The surface this nanobody covers on its target, a DUF1684 domain-containing protein from Bacteroidota, is a patch of helices, strands and loops where aromatic rings lie among acidic side chains. All structures here are computed, as is every verdict on whether a change strengthens, weakens or maintains binding; nothing is measured.

Target: MLLFLFVLGVLSGSAQKIDARGYMDSIKAFRADYIQTHELLTSAEQKALLRFYPLDPKYRVVAHFEKFTDSPWFPMATSGKTPQIQRKYGRLTFSMHDTVVHLTIYQSQALMQKAATHDYLFIPFTDATSGIDSYGGGRYIDCAVNDIRSGIMVLDFNKAYNPYCAYATGYNCPIPPRENDLSVAIQAGEKNYGKLH

Starting nanobody: QVQLQESGGGLVQAGGSLRLSCAASAAISLRDVMGWYRQAPGKERAAAAAAYADGSTWAADSVKGRFTISRDNAKNTVYLQMNSLKPEDTAVYYCAATLRSVQGVDYWGQGTQVTVSS

Predicted structure:
């Protein structure tokens, strides 16, 4: 409940410049890695069709986090016949374009059972760009339990990426629940792939 | 697809040390969790240690303080330094890569034998 004393230092003005430059270097590296190591789109020709919004720091937001207790496992719908078992982990609240919006963070039962991914958390969403500039089936953000500190999570929409279903048929891609349909436009992250499937 | 190849196994006396290497055929993703797993005779494969791209690590209680995992993304290589080895550490050791995502798949190496004699 009360997280009052944390050792986090108050950064000076020059340290804040370094942090901002460090962020831009980090997010550029993240995107480059995503393209280079894409598991489905492996050829240069396929990778050339990936589309992104320009990196935009205003789509990196500070969200308040409220953890849910005793959330039941449920079958999250997918684009195919097989649901994925998930549970609601908590709720993020943040401001975007002067509008207060919410997203639910989910926890995958399958990934929680693995030592390597037990801390994985999942944010599927749709927004006002879905089906226009971005994939109509929504987009995903991956995060982890340790990204939440003192009831706060940095939510970075520049990391939003397409489900495999944006590139090909035959996948069981989680469908973002209706509660994660944002009323605002998120002009960050991955856009529609440049070739219809 | 990423292919993983382990090396550095062998026979060692109790109390000794070994360093395992795992070479990846392509760049290791910043989103991948790299891990070492082991399968002792008659037992199920179990996680021993994991390394994340941000430099954080995890180790199973049975090896904590004795085994250290590290990764060198420039060389596409993951290491497991094994110190103070015990006979119960005898196992086939496997390197694995797991994409930290609902869409991720696991990639496994072929394994390398470590035998610790008393």
């Amino acid at each position: 409940m009360l997280l009052f004393l944390f050792v986090l230092g108050v950064l000076s003005g020059s340290a804040q410049k370094i942090d901002a430059r460090g962020y831009m270097d980090s997010i550029k590296a993240f995107r480059a890695d995503y393209i280079q190591t894409h598991e489905l789109l492996t050829s240069a020709e396929q990778k050339a069709l990936l589309r992104f919004y320009p990196l935009d720091p205003k789509y990196r937001v500070v969200a308040h986090f409220e953890k849910f207790t005793d959330s039941p496992w449920f079958p999250m719908a997918t684009s195919g016949k097989t649901p994925q078992i998930q549970r609601k982990y908590g709720r993020l609240t943040f401001s975007m374009h002067d509008t207060v919006v919410h997203l639910t963070i989910y926890q995958s039962q399958a990934l929680m059972q693995k030592a390597a991914t037990h801390d994985y958390l999942f944010i599927p969403f749709t927004d006002a760009t879905s089906g226009i500039d971005s994939y109509g089936g929504g987009r995903y953000i991956d995060c982890a339990v340790n990204d939440i500190r003192s009831g706060i999570m940095v939510l970075d929409f520049n990391k939003a990426y397409n489900p495999y279903c944006a590139y090909a048929t035959g996948y069981n891609c989680p469908i973002p629940p209706r509660e994660n349909d944002l009323s605002v436009a998120i002009q960050a992250g991955e856009k529609n792939y440049g070739k219809l499937h | 697809q990423v292919q993983l190849q382990e090396s550095g196994g062998g026979l060692v006396q109790a109390g000794g040390s070994l360093r395992l290497s795992c070479a990846a055929s392509a760049a290791i993703s910043l989103r991948d969790v790299m891990g070492w797993y082991r399968q002792a005779p008659g037992k199920e494969r179990a996680a021993a240690a994991a390394a994340y791209a941000d430099g954080s690590t995890w180790a199973a209680d049975s090896v904590k303080g004795r085994f250290t995992i590290s990764r060198d993304n420039a060389k596409n290589t993951v290491y497991l330094q094994m110190n103070s080895l015990k006979p119960e550490d005898t196992a086939v050791y496997y390197c694995a890569a797991t994409l930290r995502s609902v869409q991720g798949v696991d990639y496994w190496g072929q394994g390398t034998q470590v035998t610790v004699s008393s």

Numbering runs sequentially along each chain, with no antibody scheme. Each step changes the working design, the best nanobody so far, and is compared with it.

Binder Val102, in CDR3, rests against the target's Tyr120, Phe122 and Tyr140, its backbone hydrogen-bonding to Tyr120. Does the Val102→Gln variant outperform the working design? No, they are predicted to perform alike, so valine stays. Glutamine adds a hydrogen bond to target Gln84 but leaves Tyr140, and binder Ser101 loses its bond to target Tyr161. Gains and losses may cancel.

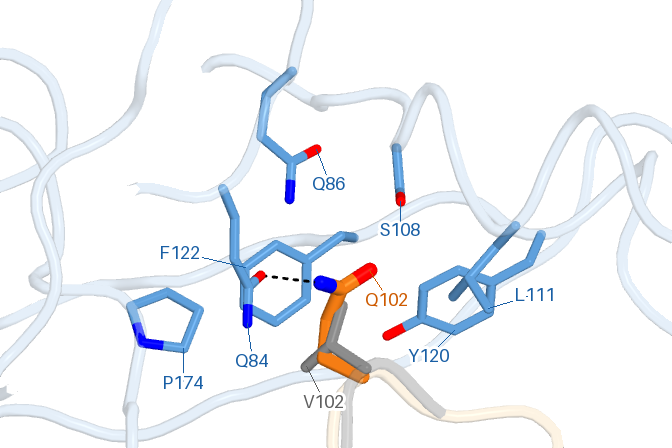
Val102→Gln near target Gln84, Tyr120 and Phe122, with the old side chain gray, the new one orange and target residues blue. Each close-up shows one of several predicted models, with close polar atoms joined by dashes; some don't hold up in repeat predictions, and the text doesn't count them.

In CDR1, binder Leu30 lies against the target's helical Asp33 and hydrogen-bonds to it through the backbone. Does Leu30→Tyr help or hurt? It hurts the prediction badly. The variant cannot be placed reliably on the target, perhaps because a rigid ring fits poorly beside the helix.

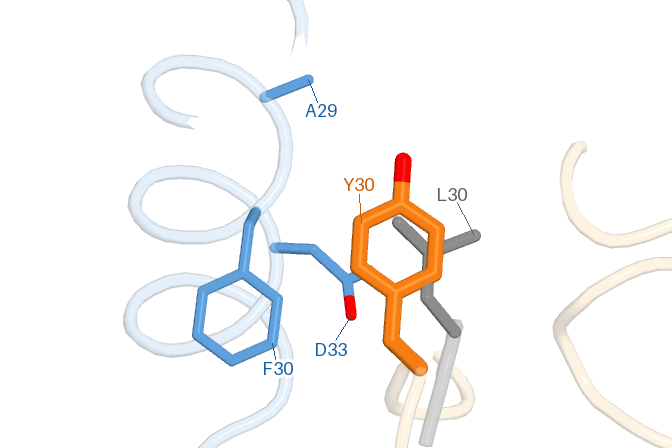
Leu30→Tyr beside target Ala29, Phe30 and Asp33.

Besides Leu30 on target Asp33, the binder has Val33 on target Ala116, and Gln103 against target Tyr140, Pro163 and Tyr164, bonding to the Tyr164 backbone. Would Leu30→Ser + Val33→Thr + Gln103→Glu tighten or loosen the grip? Loosen it greatly, by prediction. No dependable binding arrangement emerges. Making two hydrophobic contacts polar could be costly, but the blame cannot be divided.

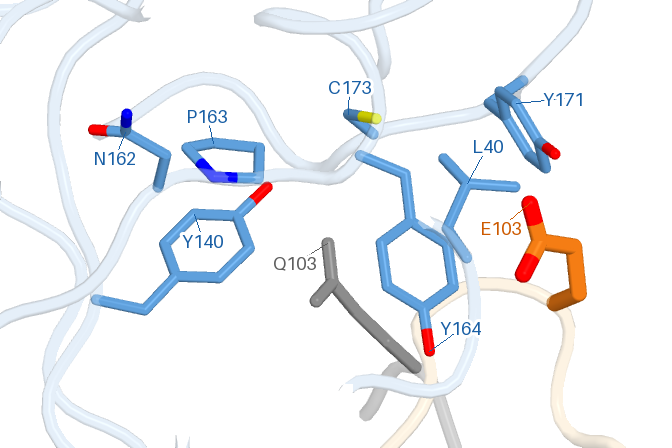
Gln103→Glu, overlaid on the earlier design's pose, near target Tyr140, Pro163 and Tyr164.

Does Leu30→Ile, at the same contact with target Asp33, outperform the working design? No, their computed binding is about equal, and leucine remains. Isoleucine preserves both the packing and the backbone bond, probably because it is so similar in size and character.

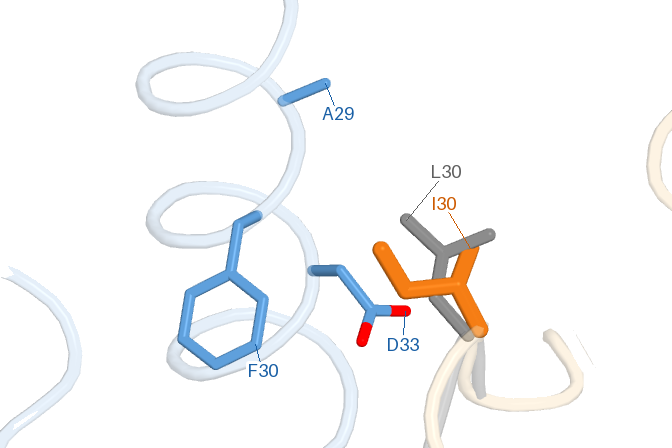
Leu30→Ile beside target Ala29, Phe30 and Asp33.

Binder Ser29 hydrogen-bonds to target Asp33 and Thr37. Binder Arg31 forms a salt bridge with Asp33, bonds to Thr37 and leans on target Phe30 and Tyr34, while binder Arg100 pairs with target Asp119. Does Ser29→Asp + Arg31→Ile + Arg100→Glu help or hurt? It hurts predicted binding severely, leaving no trustworthy model of the complex. Removing positive charges and adding negative ones near target aspartates plausibly turns attraction into repulsion.

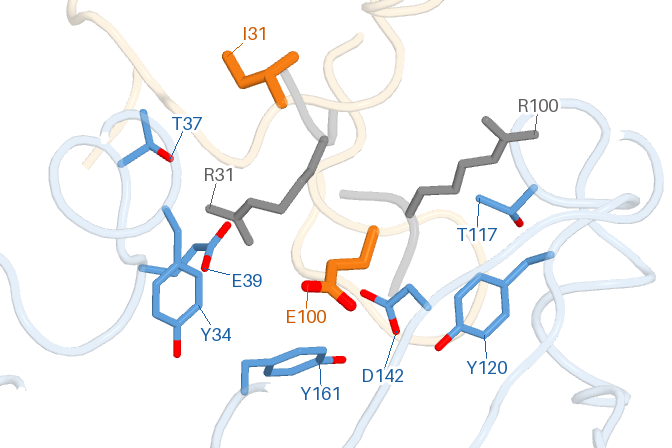
Arg100→Glu and Arg31→Ile, overlaid on the earlier design's pose, near target Tyr34, Thr37 and Tyr120.

Would Arg31→Phe alone, replacing the arginine that meets target Phe30, Asp33, Tyr34 and Thr37, tighten or loosen the grip? It is expected to loosen it sharply, and the variant's placement is uncertain. A ring might suit the aromatic neighbors, but it cannot supply arginine's charge or hydrogen bonding, which this spot seems to need.

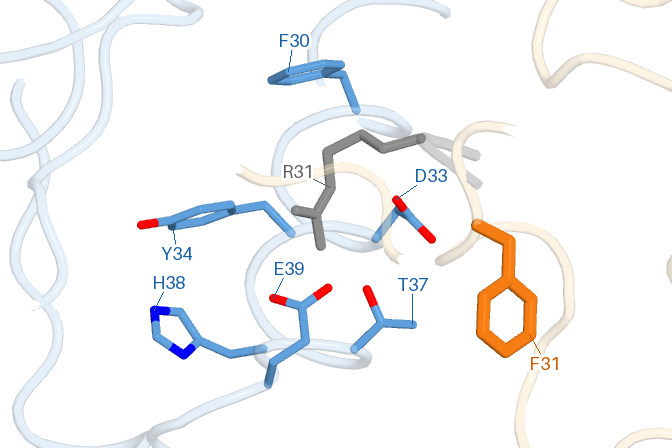
Arg31→Phe, overlaid on the earlier design's pose, near target Phe30, Asp33, Tyr34 and Thr37.

Binder Arg100 makes the salt bridge to target Asp119. Does the Arg100→His variant outperform the working design? No, it underperforms by a wide computed margin, with no credible docking. Histidine is shorter and mostly neutral, so it probably cannot maintain the pairing.

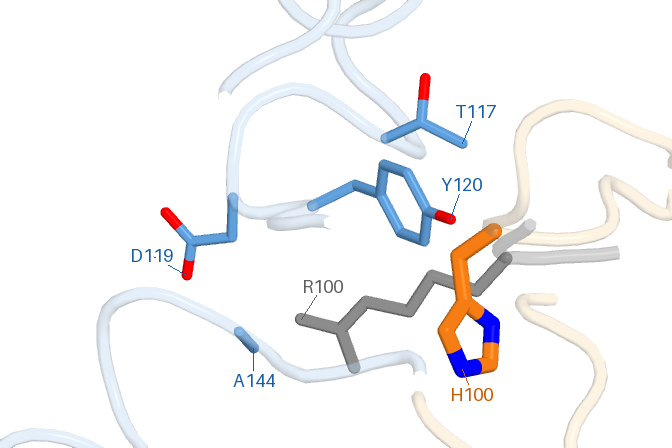
Arg100→His near target Thr117, Asp119 and Tyr120.

Binder Val105, in CDR3, has no consistent contact with the target. Does Val105→Phe help or hurt? It helps in the prediction and enters the working design. The ring reaches target Glu39 and Tyr164, and its backbone bonds to Glu39. Binder Gln103 also gains contact with target Tyr161 and the Asn162 backbone. The larger side chain likely fills unused space.

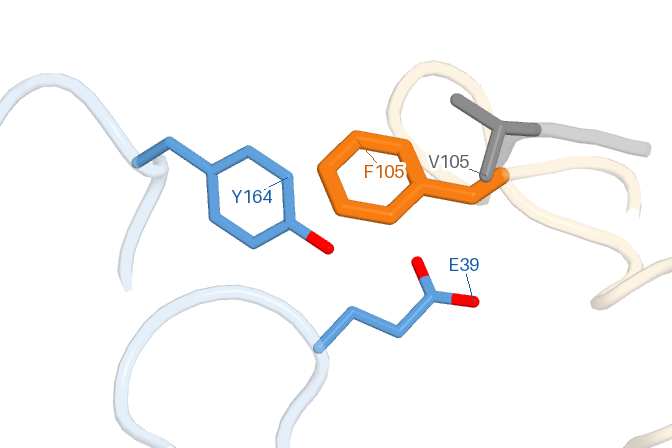
Val105→Phe with target Glu39 and Tyr164.

With Phe105 in place, binder Leu30 still sits on target Asp33. Would Leu30→Tyr now tighten or loosen the grip? Loosen it, the modelling says, so leucine stays. Tyrosine keeps the Asp33 contacts and adds one with target Phe30. These contacts do not explain the decline, but tyrosine has now fared poorly in two backgrounds.

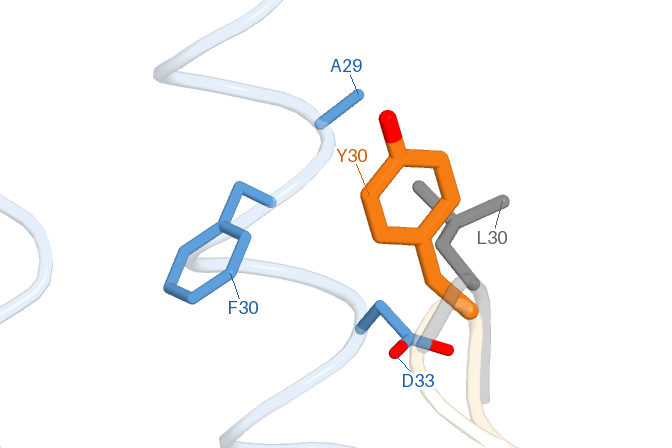
Leu30→Tyr with target Ala29, Phe30 and Asp33.

Binder Ser29 hydrogen-bonds to target Asp33 and nestles against Thr37. Does the Ser29→Lys variant outperform the working design? No, it is predicted to fall far short, and its position on the target is unresolved. Although a positive charge looks attractive near Asp33, lysine may be too long to replace serine's close hydrogen bond.

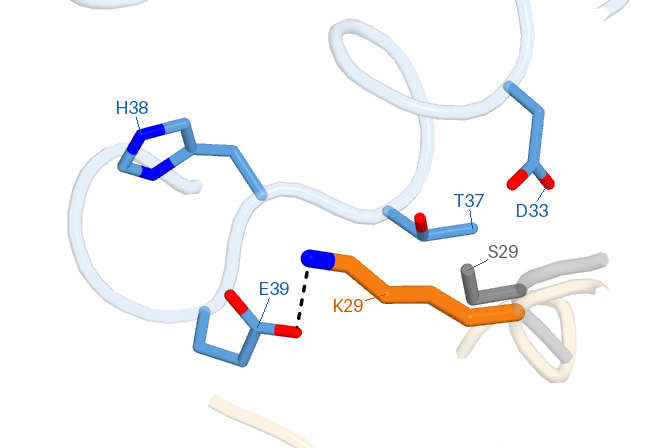
Ser29→Lys near target Asp33, Thr37, His38 and Glu39.

At that same serine, beside target Asp33 and Thr37, does Ser29→Trp help or hurt? It hurts heavily in the computation, again without a convincing complex. Two chemically different large residues have now fared alike, suggesting that the position needs a small one.

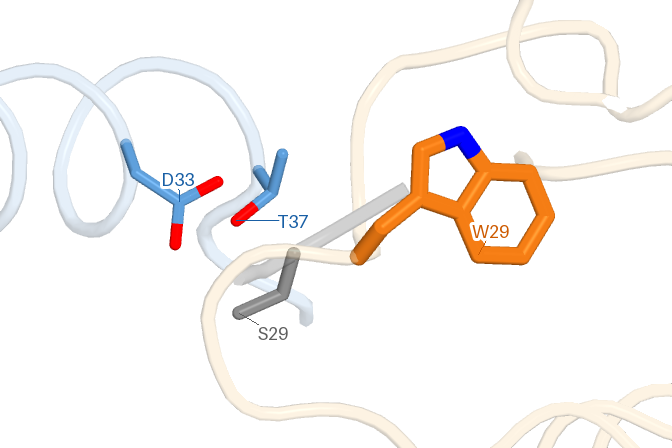
Ser29→Trp, overlaid on the earlier design's pose, beside target Asp33 and Thr37.

Binder Leu99, in CDR3, lies against the target's loop residue Glu39. Would Leu99→Lys tighten or loosen the grip? Tighten it, according to the prediction, and lysine is carried forward. Its hydrocarbon stem preserves the contact while its tip forms a salt bridge with Glu39, the likely source of the gain. Binder Tyr52 also bonds to the backbone of target Ala116, though binder Arg31 slips off target Phe30.

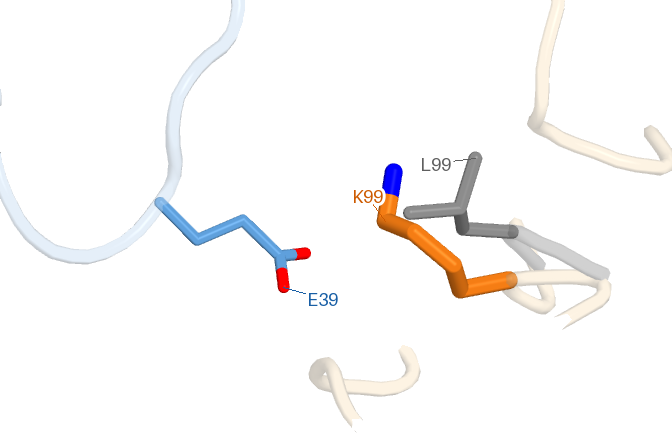
Leu99→Lys with target Glu39.

Binder Val33, in CDR1, touches the target's Ala116. Does the Val33→Tyr variant outperform the working design? No, its modelled binding is weaker. Tyrosine still meets Ala116, but binder Tyr52 loses its bond there, and binder Ser29 and Arg31 lose links to target Thr37 and Tyr34, respectively. The bulkier ring may displace its neighbors.

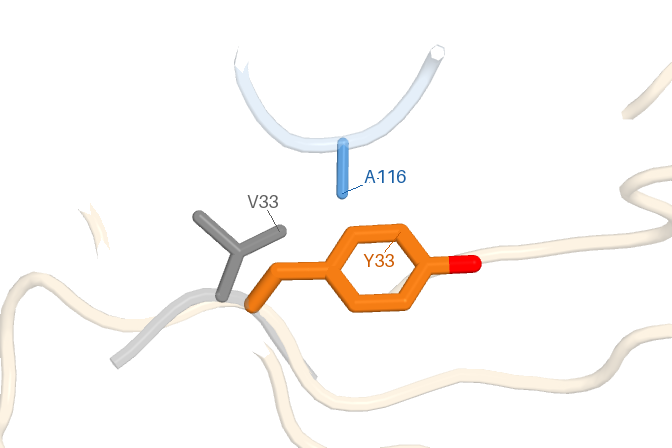
Val33→Tyr with target Ala116.

Binder Trp58, in CDR2, rests on target Ala115, and binder Thr98 grazes target Thr117. Binder Gln103 lies among target Tyr140, Tyr161, Pro163 and Tyr164, bonding to the backbones of Asn162 and Tyr164. Does Trp58→Tyr + Thr98→Glu + Gln103→Glu help or hurt? It helps predicted binding, and all three changes join the working design.

Tyr58 keeps the Ala115 contact, and Glu98 brushes target Lys114, Ala116 and Thr117. Glu103 retains Tyr140, Pro163 and the Tyr164 contacts but gives up Tyr161 and Asn162. Binder Arg31 regains target Phe30, while binder Phe105 no longer lies against target Glu39. The contacts offer no clear explanation, and no single change can be credited. Still, Glu103 is evidently acceptable here, despite belonging to a poor combination earlier.

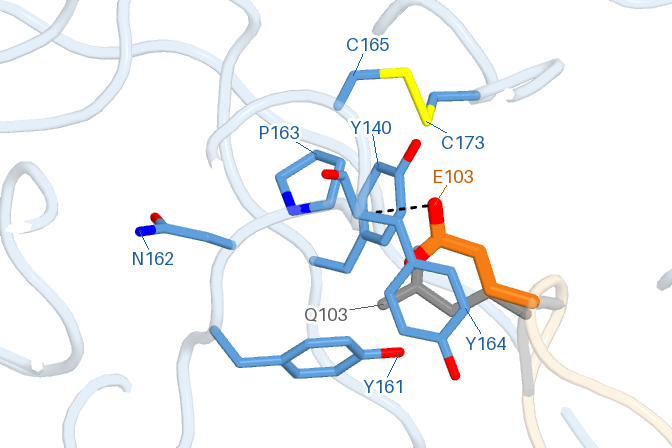
Gln103→Glu among target Tyr140, Tyr161, Pro163 and Tyr164.

In this updated design, binder Val33 still touches target Ala116. Would Val33→Tyr tighten or loosen the grip? The expected grip loosens again, so valine stays. Tyrosine meets Ala116 and binder Arg31 gains a salt bridge to target Asp142, but Arg31 leaves target Tyr34, binder Tyr58 leaves target Ala115, and binder Tyr52 once more loses its Ala116 bond. The repetition supports crowding as the cause.

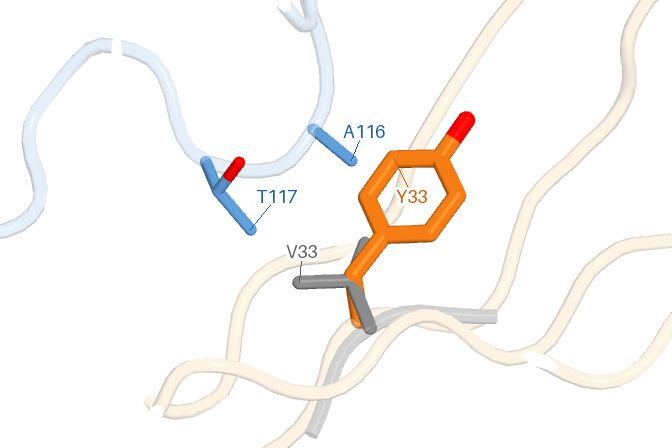
Val33→Tyr near target Ala116 and Thr117.

Binder Ser101 hydrogen-bonds to target Tyr161, binder Gly104 skims target Glu39 and Tyr164, and binder Tyr107 bonds to Glu39. Does the Ser101→Trp + Gly104→Met + Tyr107→Arg variant outperform the working design? No, it underperforms greatly in the prediction. Trp101 meets Tyr161, Met104 reaches target Tyr171 and Arg107 pairs with Glu39. However, the nanobody shifts, breaking binder Arg100's salt bridge to target Asp119 and binder Val102's backbone bond to target Gln84. Added bulk may push CDR3 out of place.

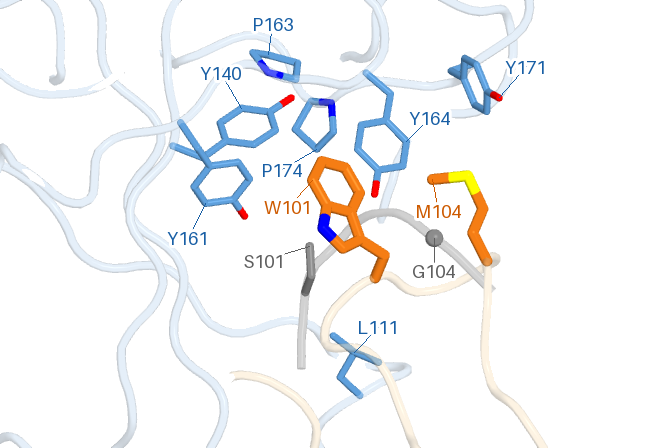
Ser101→Trp and Gly104→Met near target Tyr161, Tyr164 and Tyr171.

Binder Asp32, which started out near the like charge of target Glu39, now makes no lasting contact. Does Asp32→Tyr help or hurt? Neither, as far as the prediction can tell, and aspartate is retained. Tyrosine hydrogen-bonds to Glu39, but binder Tyr107 loses its own bond there, and binder Arg31 loses target Phe30 and its Asp33 salt bridge. The exchange seems to bring no net benefit.

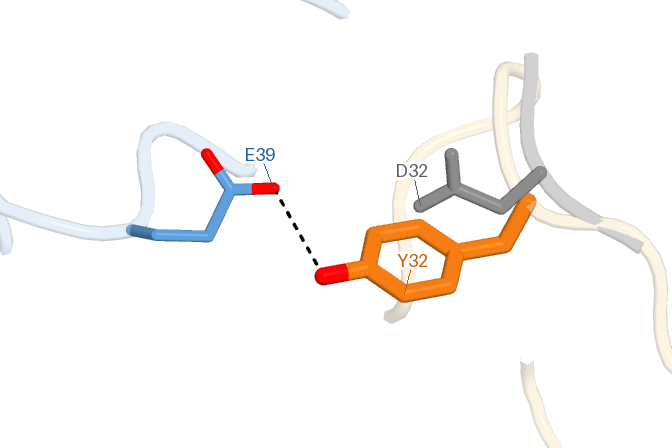
Asp32→Tyr with target Glu39.

Binder Val33 touches target Ala116, binder Ser101 bonds to target Tyr161, and binder Gly104 lies lightly against target Glu39 and Tyr164. Would Val33→Glu + Ser101→Pro + Gly104→Ile tighten or loosen the grip? Loosen it drastically, by computation, with no reliable fit to the target. A charge at a hydrophobic contact, a lost hydroxyl and a stiffer CDR3 could each contribute.

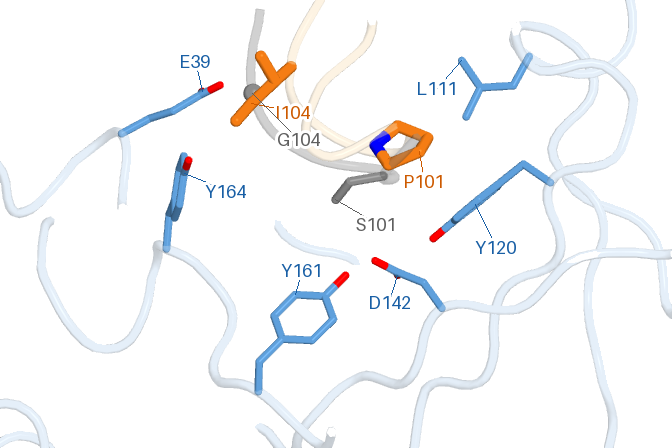
Ser101→Pro and Gly104→Ile near target Glu39, Tyr161 and Tyr164.

The best design overall carries Trp58→Tyr + Thr98→Glu + Leu99→Lys + Gln103→Glu + Val105→Phe. It is predicted to bind far better than the starting nanobody, and its interface is modelled with confidence.

Final nanobody: QVQLQESGGGLVQAGGSLRLSCAASAAISLRDVMGWYRQAPGKERAAAAAAYADGSTYAADSVKGRFTISRDNAKNTVYLQMNSLKPEDTAVYYCAAEKRSVEGFDYWGQGTQVTVSS

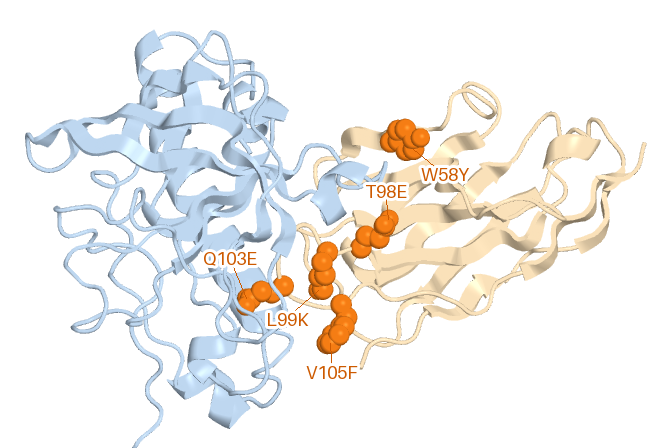
The whole final complex, with the target pale blue, the binder pale orange and side chains that differ from the start as orange spheres.

The predictions favor a binder that meets this target's acids with long, positive side chains: Arg31 for target Asp33, Arg100 for target Asp119 and Lys99 for target Glu39. Binder Asp106 pairs in reverse with target Lys114. Along the helix bearing Asp33, they favor small, polar Ser29 and leucine or isoleucine at binder position 30. The target's Ala115 and Ala116 are covered by compact Val33 and aromatic Tyr52 and Tyr58.

In CDR3, binder Val102 and Glu103 sit among the target's rings, with glutamine a workable alternative at either position, and Ser101 bonds to target Tyr161. Phenylalanine is favored at binder position 105, although its direct contacts are not evident in the final model.

The predictions argue against replacing either arginine, enlarging Ser29, or putting tyrosine at binder position 30 or 33. They also suggest caution with Ser101 and Gly104, which were changed only in combinations. On this surface, they favor new contacts that leave the existing salt bridges intact.